# Fitting a nanobody to excisionase

This site on an Enterobacterales excisionase poses a mixed chemical problem: aromatic and aliphatic side chains lie among polar and charged groups. A binder has to cover the greasy surface while compensating the polar atoms it takes away from water.

Target sequence: MINLDCIPISAYCQYTGESVEAINKRLQRQFWIEGVHVLKVNGAKERWIDLVEVSKWARRNKMNLSSLGG

Starting nanobody: EVQLVESGGGLVQAGGSLRLFCAASGFTDRIILMAWLRQAPGKRREWVAMILPDGTTHYADSVKDRFTISRDNAKNTVSLQMNSLKPEDTAIYFCAALSSRSPPPLRFKSHWGQGTQVTVSS

Backbone model:
Amino acid sequence: MINLDCIPISAYCQYTGESVEAINKRLQRQFWIEGVHVLKVNGAKERWIDLVEVSKWARRNKMNLSSLGG
Amino acid sequence: EVQLVESGGGLVQAGGSLRLFCAASGFTDRIILMAWLRQAPGKRREWVAMILPDGTTHYADSVKDRFTISRDNAKNTVSLQMNSLKPEDTAIYFCAALSSRSPPPLRFKSHWGQGTQVTVSS
């Protein structure tokens, strides 16, 4: 089934200090993608975060953020 | 380095109970969660239960209401109480921890124990 590459959204928010609403805004703005970064997982009520995809996204945005805010 | 050592596995009859223990040591990074997973022979490893630093727990539907994960903060141990065991629960049970470094970029590291065998006879 799932390795520890994916964790419940509540665990992710606890670790990062982010709200679930912040994650929802990323999805609304298509910075994160349903089915890629945020998943529905069999056997779970809440959404899960794909840590592999989030790490890829974070590394891309670190490079891109320098162009946005200098 | 994080070391995880499982114990408490064994043979039990269907309907019985068993308690697994996981001793953790060597924490150097922030621990995001601790978990139990299991792997039956010839099957993929599957998630069973997770516990967060604030005590919040999560369970796979297949074990919900039968299994309970808990943590003893004083001893850095995690346990899994397994009730109403079924033959389908037969597996090697692994204790695992997820850690991460504080500074960006996000870097996650999994730590695994060696596993403890649970066998449920019919």

All structures and binding outcomes here are computed by a model rather than measured. Numbering is sequential along each chain, not by an antibody scheme. Each round mutates the best binder so far, called the incumbent, and is judged against it.

## Round 1: H58Y

H58Y is predicted to be harmless but brings no gain, so the start remains the incumbent. In CDR2, either ring rests on the target's Pro8 and hydrogen-bonds to its Ser10, suggesting that they do the same job.

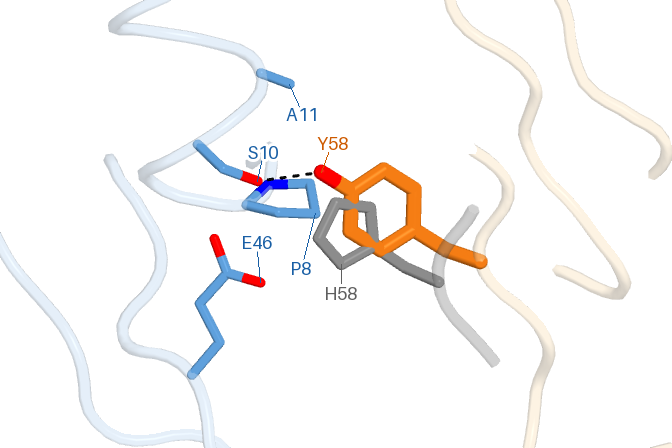
H58Y beside target Pro8 and Ser10, with the old side chain gray, the new one orange and target residues blue. In every panel, a dashed line is a polar contact in that particular model; the discussion ignores those that don't recur across predictions.

## Round 2: L33R

L33R is predicted to bind more weakly and is dropped. Leu33 in CDR1 lies against the target's Ile7, while the mutant cannot be placed reliably. A charge probably suits this hydrophobic spot poorly.

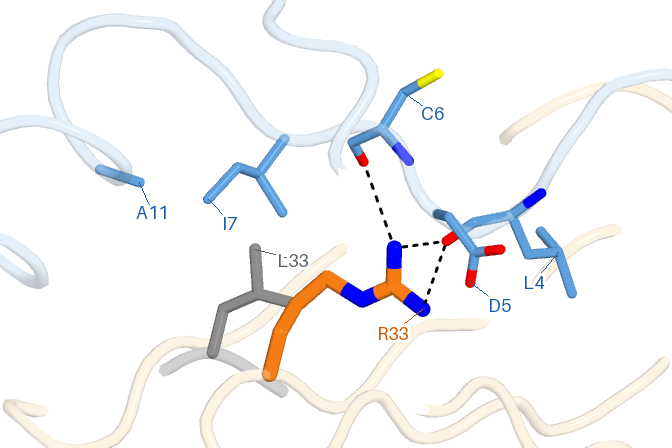
L33R with target Leu4, Asp5 and Ile7.

## Round 3: R30Y+L98V+S100N+S110P

This combination scores below the incumbent. Beforehand, the binder's Arg30 (CDR1) and Ser100 (CDR3) both contact target Tyr15, Leu98 meets target Leu4, Ile7 and Leu51, and Ser110 grazes Leu4. The variant has no dependable modelled arrangement, and no single mutation can be blamed.

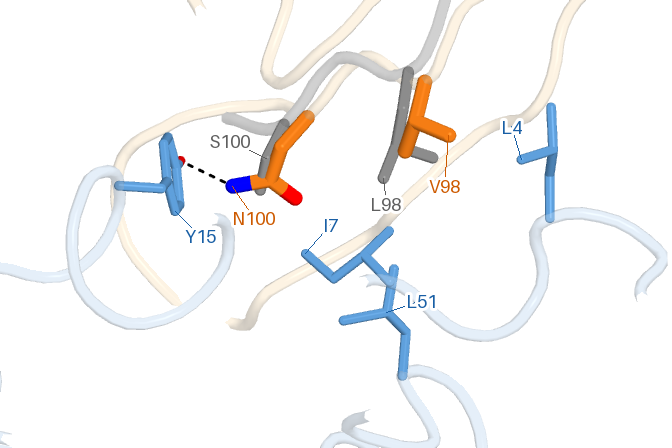
L98V+S100N among target Leu4, Ile7, Tyr15 and Leu51.

## Round 4: S100M

S100M is computed to be unfavorable. The binder's Ser100 nestles against target Tyr15 and hydrogen-bonds to it. Methionine is longer and lacks the hydroxyl, either of which might matter, but its placement is uncertain.

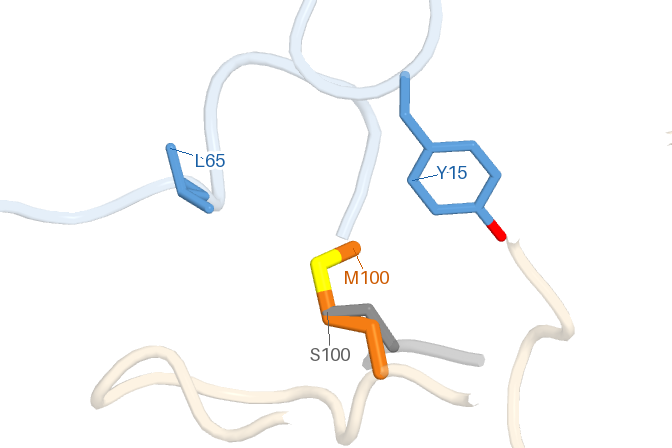
S100M with target Tyr15 and Leu65.

## Round 5: P105S

P105S is predicted to bind far more tightly and becomes the incumbent. Pro105 in CDR3 has no consistent partner, whereas Ser105 hydrogen-bonds through its backbone to target Tyr15. Neighboring Leu106 gains packing against the target's Val54 and Ala58, plus a backbone hydrogen bond to its Ser55. Proline restricts the backbone and has no amide hydrogen, so replacing it plausibly lets the loop settle against the target's helices.

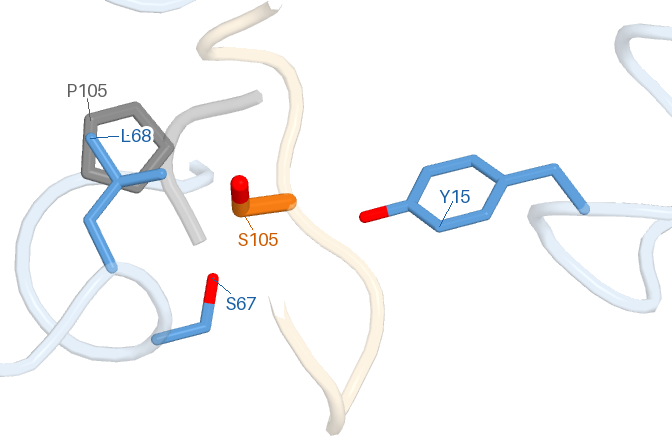
P105S near target Tyr15, Ser67 and Leu68, with the old binder laid onto the new pose.

## Round 6: S110R

S110R is predicted to be helpful and is carried forward. Where serine in CDR3 only brushes target Leu4, arginine lies along it, hydrogen-bonds to the backbone of target Asn3 and Leu4, and forms a salt bridge with Asp5. A long side chain with a positive tip seems well matched to this loop's backbone oxygens and acidic group.

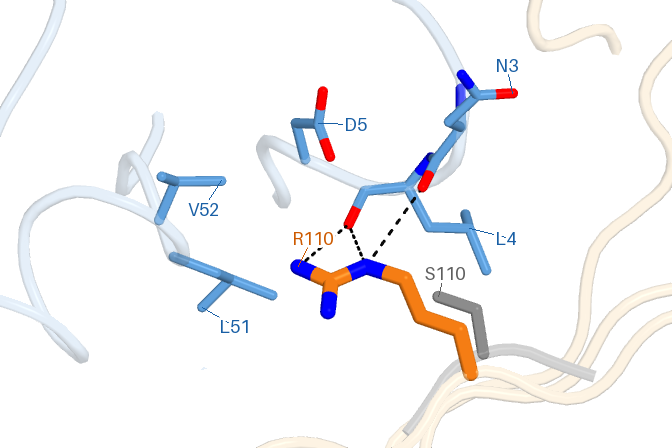
S110R beside target Asn3, Leu4 and Asp5.

## Round 7: F108L

F108L scores far below the incumbent. Both side chains reach from CDR3 to target Tyr15 and Leu51, but the surroundings shift: the binder's Leu98 loses target Ile7 and Leu51, and Arg44 loses target Ile2. New contacts by binder Arg45 and Pro103 do not compensate. The ring may help organize nearby packing.

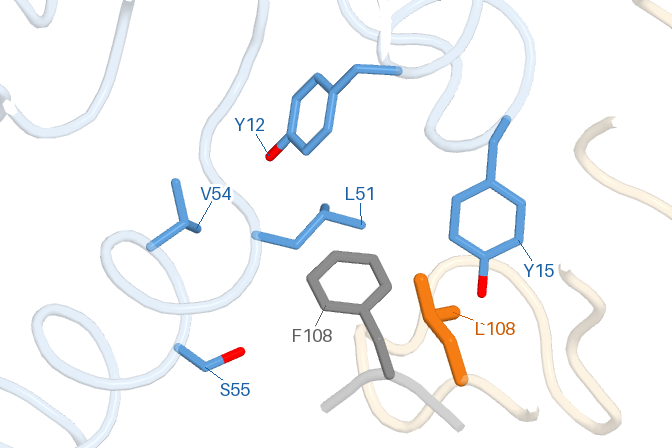
F108L among target Tyr12, Tyr15 and Leu51.

## Round 8: R30F+D54S+H58Y+R107Q

Together these mutations are computed to be favorable, and all enter the incumbent. Phe30 stays on target Tyr15 but gives up arginine's hydrogen bonds to the target backbone. Ser54 in CDR2 keeps a hydrogen bond to target Gln14, which binder Thr56 now also engages.

Tyr58 retains target Pro8 and adds packing on Ala11, with hydrogen bonds to Ser10 and the Ala11 backbone. In CDR3, Gln107 hydrogen-bonds to target Arg59, where Arg107 only skimmed Ser55. Removing a positive charge near Arg59 may help, but the credit belongs to the set; H58Y alone makes no difference in round 1.

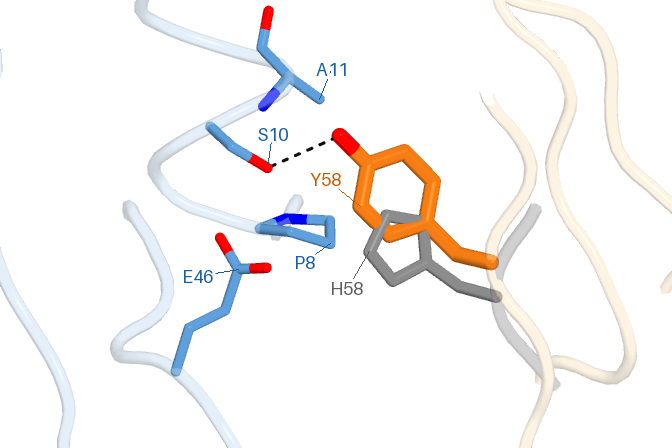
H58Y with target Pro8, Ser10 and Ala11.

## Round 9: M50L

M50L scores level with the incumbent and is not adopted. Met50 in CDR2 spans target Pro8 and Trp48, while leucine reaches only Pro8. The Trp48 contact appears dispensable at this position.

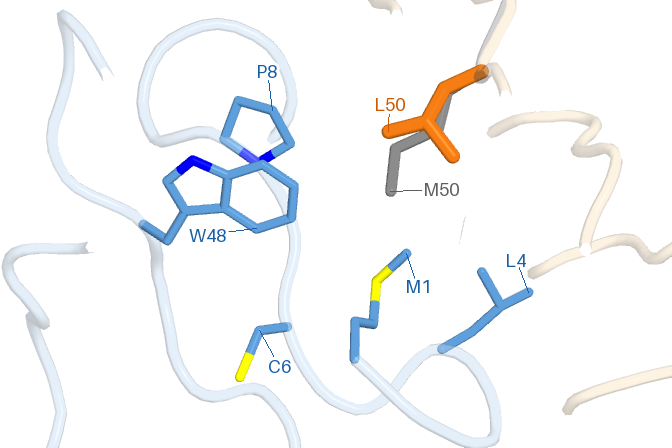
M50L near target Pro8 and Trp48.

## Round 10: F30R+Y58H+P103Y+Q107K

This variant is predicted to bind much more weakly. Arg30 still touches target Tyr15, but His58 keeps only target Pro8, and Lys107 loses the hydrogen bond to target Arg59 while introducing a like charge. Tyr103 in CDR3 adds contacts with target Thr16 as binder Pro104 loses its own. The losses presumably outweigh the gains, though their shares are unknown.

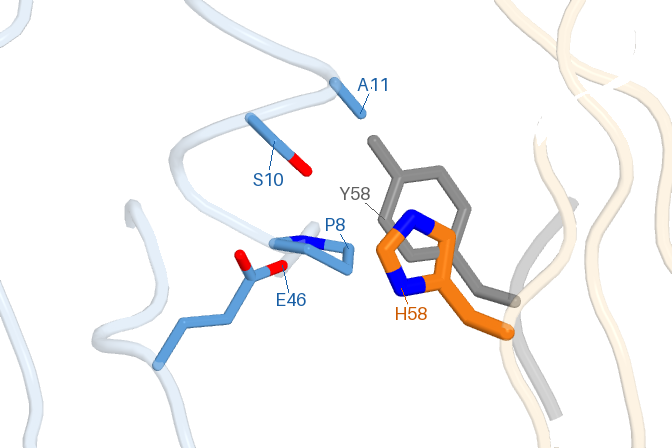
Y58H beside target Pro8, Ser10 and Ala11.

## Round 11: T56H

T56H is predicted to be harmless, and the incumbent stands. Threonine's hydrogen bond from CDR2 to target Gln14 disappears, and histidine finds no lasting partner. That bond may be worth little more than one to water.

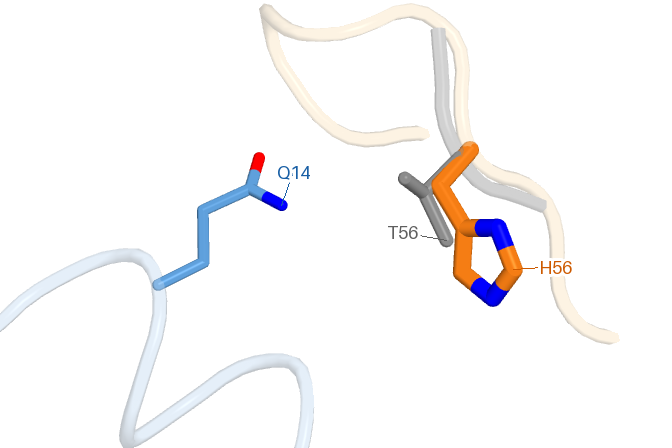
T56H with target Gln14.

## Round 12: Y58F

Y58F leaves predicted binding about the same, so tyrosine stays. Phenylalanine preserves the packing on target Pro8 and Ala11 without the hydrogen bonds to Ser10 and Ala11. This isolates the hydroxyl, which appears to contribute little.

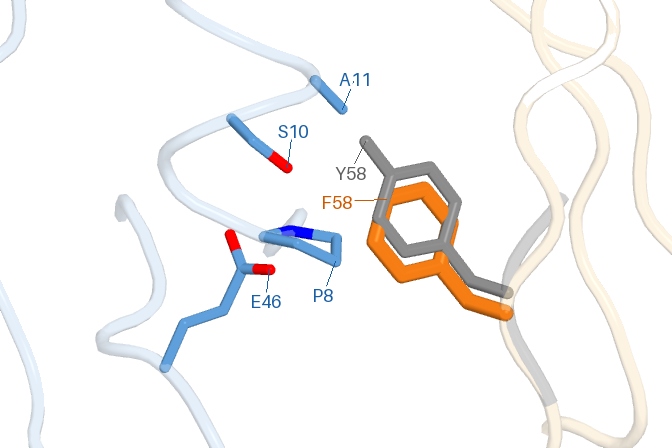
Y58F near target Pro8, Ser10 and Ala11.

## Round 13: I32W

I32W is predicted to be harmful. Ile32 in CDR1 touches target Tyr15, and tryptophan extends to Ile7 and Ala11 as well. However, the binder's Phe30, Leu33 and Leu98 lose contact with target Tyr15, Ile7 and Leu51, respectively. Despite some gains elsewhere, the bulky ring seems to displace its neighbors.

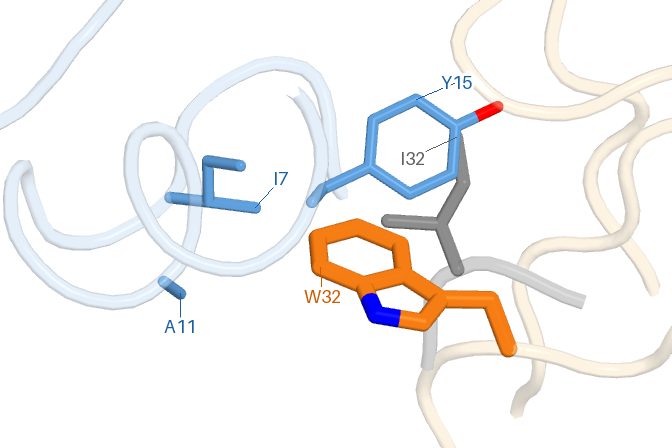
I32W among target Ile7, Ala11 and Tyr15.

## Round 14: S54Y

S54Y is computed to be neutral and is not kept. Serine's hydrogen bond to target Gln14 gives way to a glancing contact. As in round 11, an individual bond to this glutamine looks expendable.

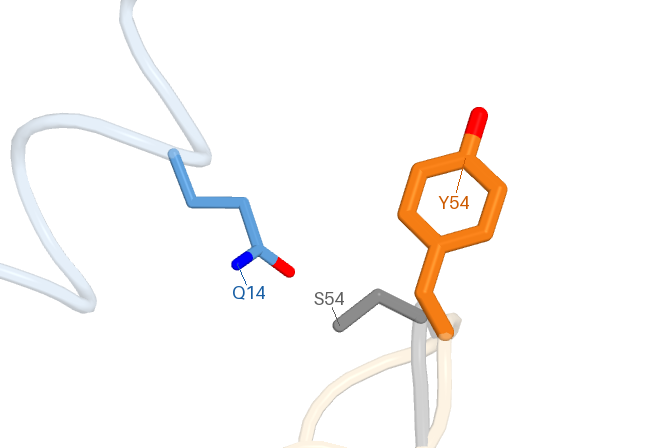
S54Y beside target Gln14.

## Round 15: M50V+A96W+L98N+S105F

These mutations score far below the incumbent. Originally, Met50 covers target Pro8 and Trp48, Ala96 in CDR3 brushes target Leu4, Leu98 meets target Leu51, and the Ser105 backbone bonds to target Tyr15. The mutant yields no trustworthy complex, so crowding from tryptophan or misplaced polarity from asparagine remains conjecture.

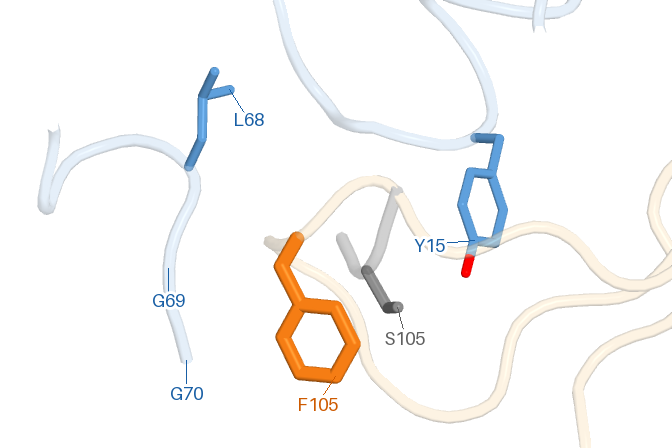
S105F with target Tyr15 and Leu68.

## Round 16: Y58F+P104F+Q107D+R110S

This set is computed to be strongly unfavorable. Asp107 forms a salt bridge with target Arg59, and Phe104 in CDR3 adds a backbone hydrogen bond to target Tyr15. Yet Ser110 surrenders arginine's hold on target Asn3, Leu4 and Asp5, and binder Ser100 and Pro103 lose their packing against Tyr15. Rounds 6 and 12 make R110S a likelier contributor than Y58F, although the other mutations may share the cost.

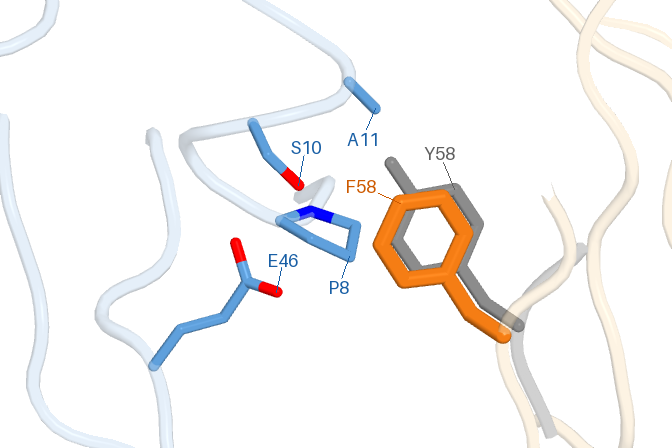
Y58F with target Pro8, Ser10 and Ala11.

## Round 17: L106Y

L106Y is predicted to bind more weakly. Leu106 in CDR3 sits among target Tyr12, Val54 and Ala58. Tyrosine trades Tyr12 for target Trp57 and hydrogen-bonds to Glu18, but the binder's Ser102 and Gln107 lose their bonds to target Tyr15 and Arg59. Accommodating the larger ring may disturb the loop.

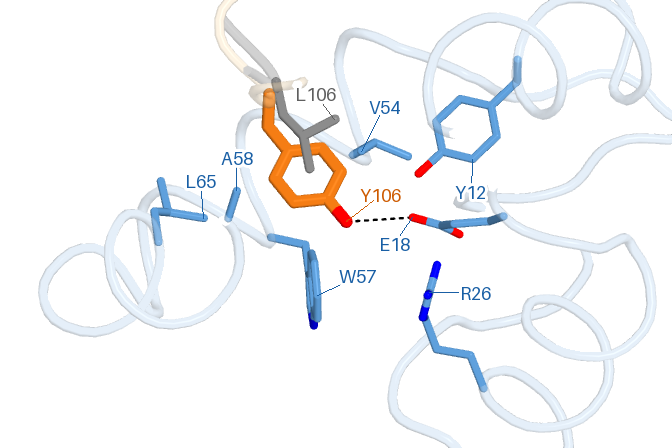
L106Y among target Tyr12, Glu18, Val54, Trp57 and Ala58.

## Round 18: F108S

F108S is predicted to be harmful. Serine leaves target Tyr15 and scarcely reaches Leu51, while the binder's Leu98, Ser102 and Leu106 also lose contacts. As with leucine here, removing the ring seems to loosen CDR3 more widely.

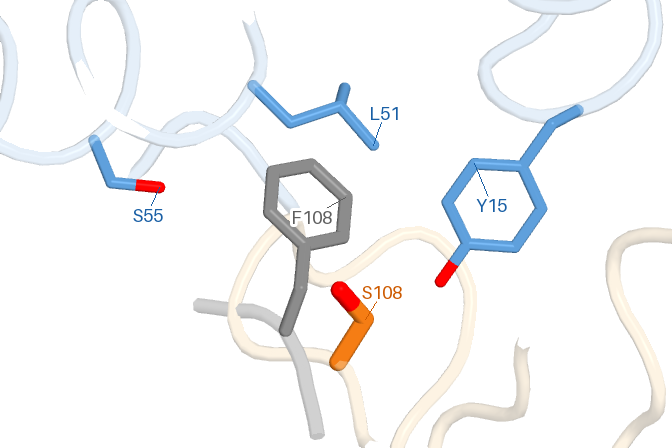
F108S near target Tyr15, Leu51 and Ser55.

## Round 19: A96V+A97I+P103T+L106V

This CDR3 combination is predicted to bind far more weakly. Val96 gains firmer contact with target Leu4, but Ile97 has no consistent partner, and binder Leu37 and Arg110 lose their packing on Leu4. Thr103 exchanges packing on target Tyr15 for a hydrogen bond to its backbone, and the shorter Val106 no longer reaches target Tyr12. Lost packing is a plausible cause, though no mutation is isolated.

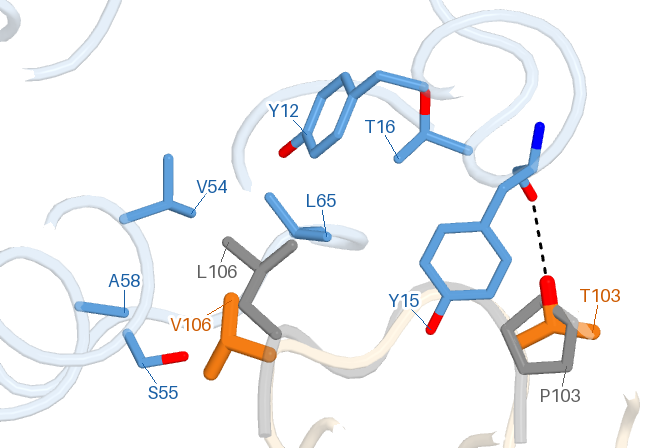
P103T+L106V with target Tyr12, Tyr15, Val54 and Ala58.

## The best design

The round 8 incumbent is best overall. It carries R30F+D54S+H58Y+P105S+R107Q+S110R, has a confidently modelled interface, and is predicted to bind far more tightly than the start.

Final sequence: EVQLVESGGGLVQAGGSLRLFCAASGFTDFIILMAWLRQAPGKRREWVAMILPSGTTYYADSVKDRFTISRDNAKNTVSLQMNSLKPEDTAIYFCAALSSRSPPSLQFKRHWGQGTQVTVSS

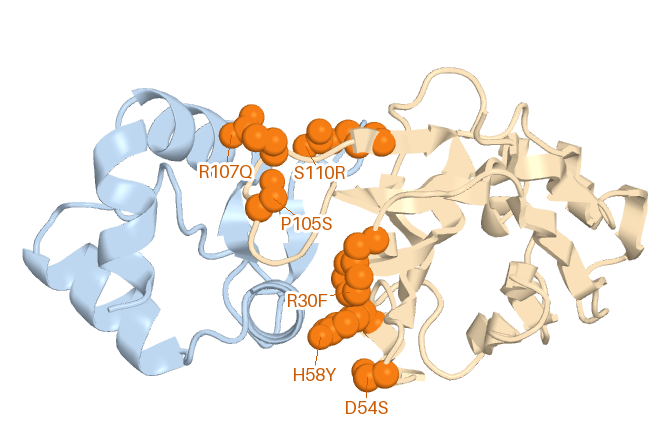
The final complex, with the target pale blue, the binder pale orange and side chains that differ from the start as orange spheres.

## What this target wants

The predictions favor a CDR3 that fits closely around target Tyr15 and the adjoining helical surface. On the binder, that means small, polar Ser100, serine rather than proline at 105, leucine at 106 and an aromatic ring at 108. Arginine is favored at 110, where it reaches the target's loop backbone and Asp5.

In CDR1, the predictions prefer moderately sized hydrophobic residues, Ile32 and Leu33. Phe30 and Gln107 are supported only as part of a group. CDR2 is more forgiving: several rings serve at 58 against target Pro8, and individual hydrogen bonds to target Ser10 or Gln14 seem to matter little.

The models disfavor arginine at 33, added bulk at 32, 100 or 106, and loss of the ring at 108. A mutation that gains contacts of its own can still weaken predicted binding when its neighbors lose theirs.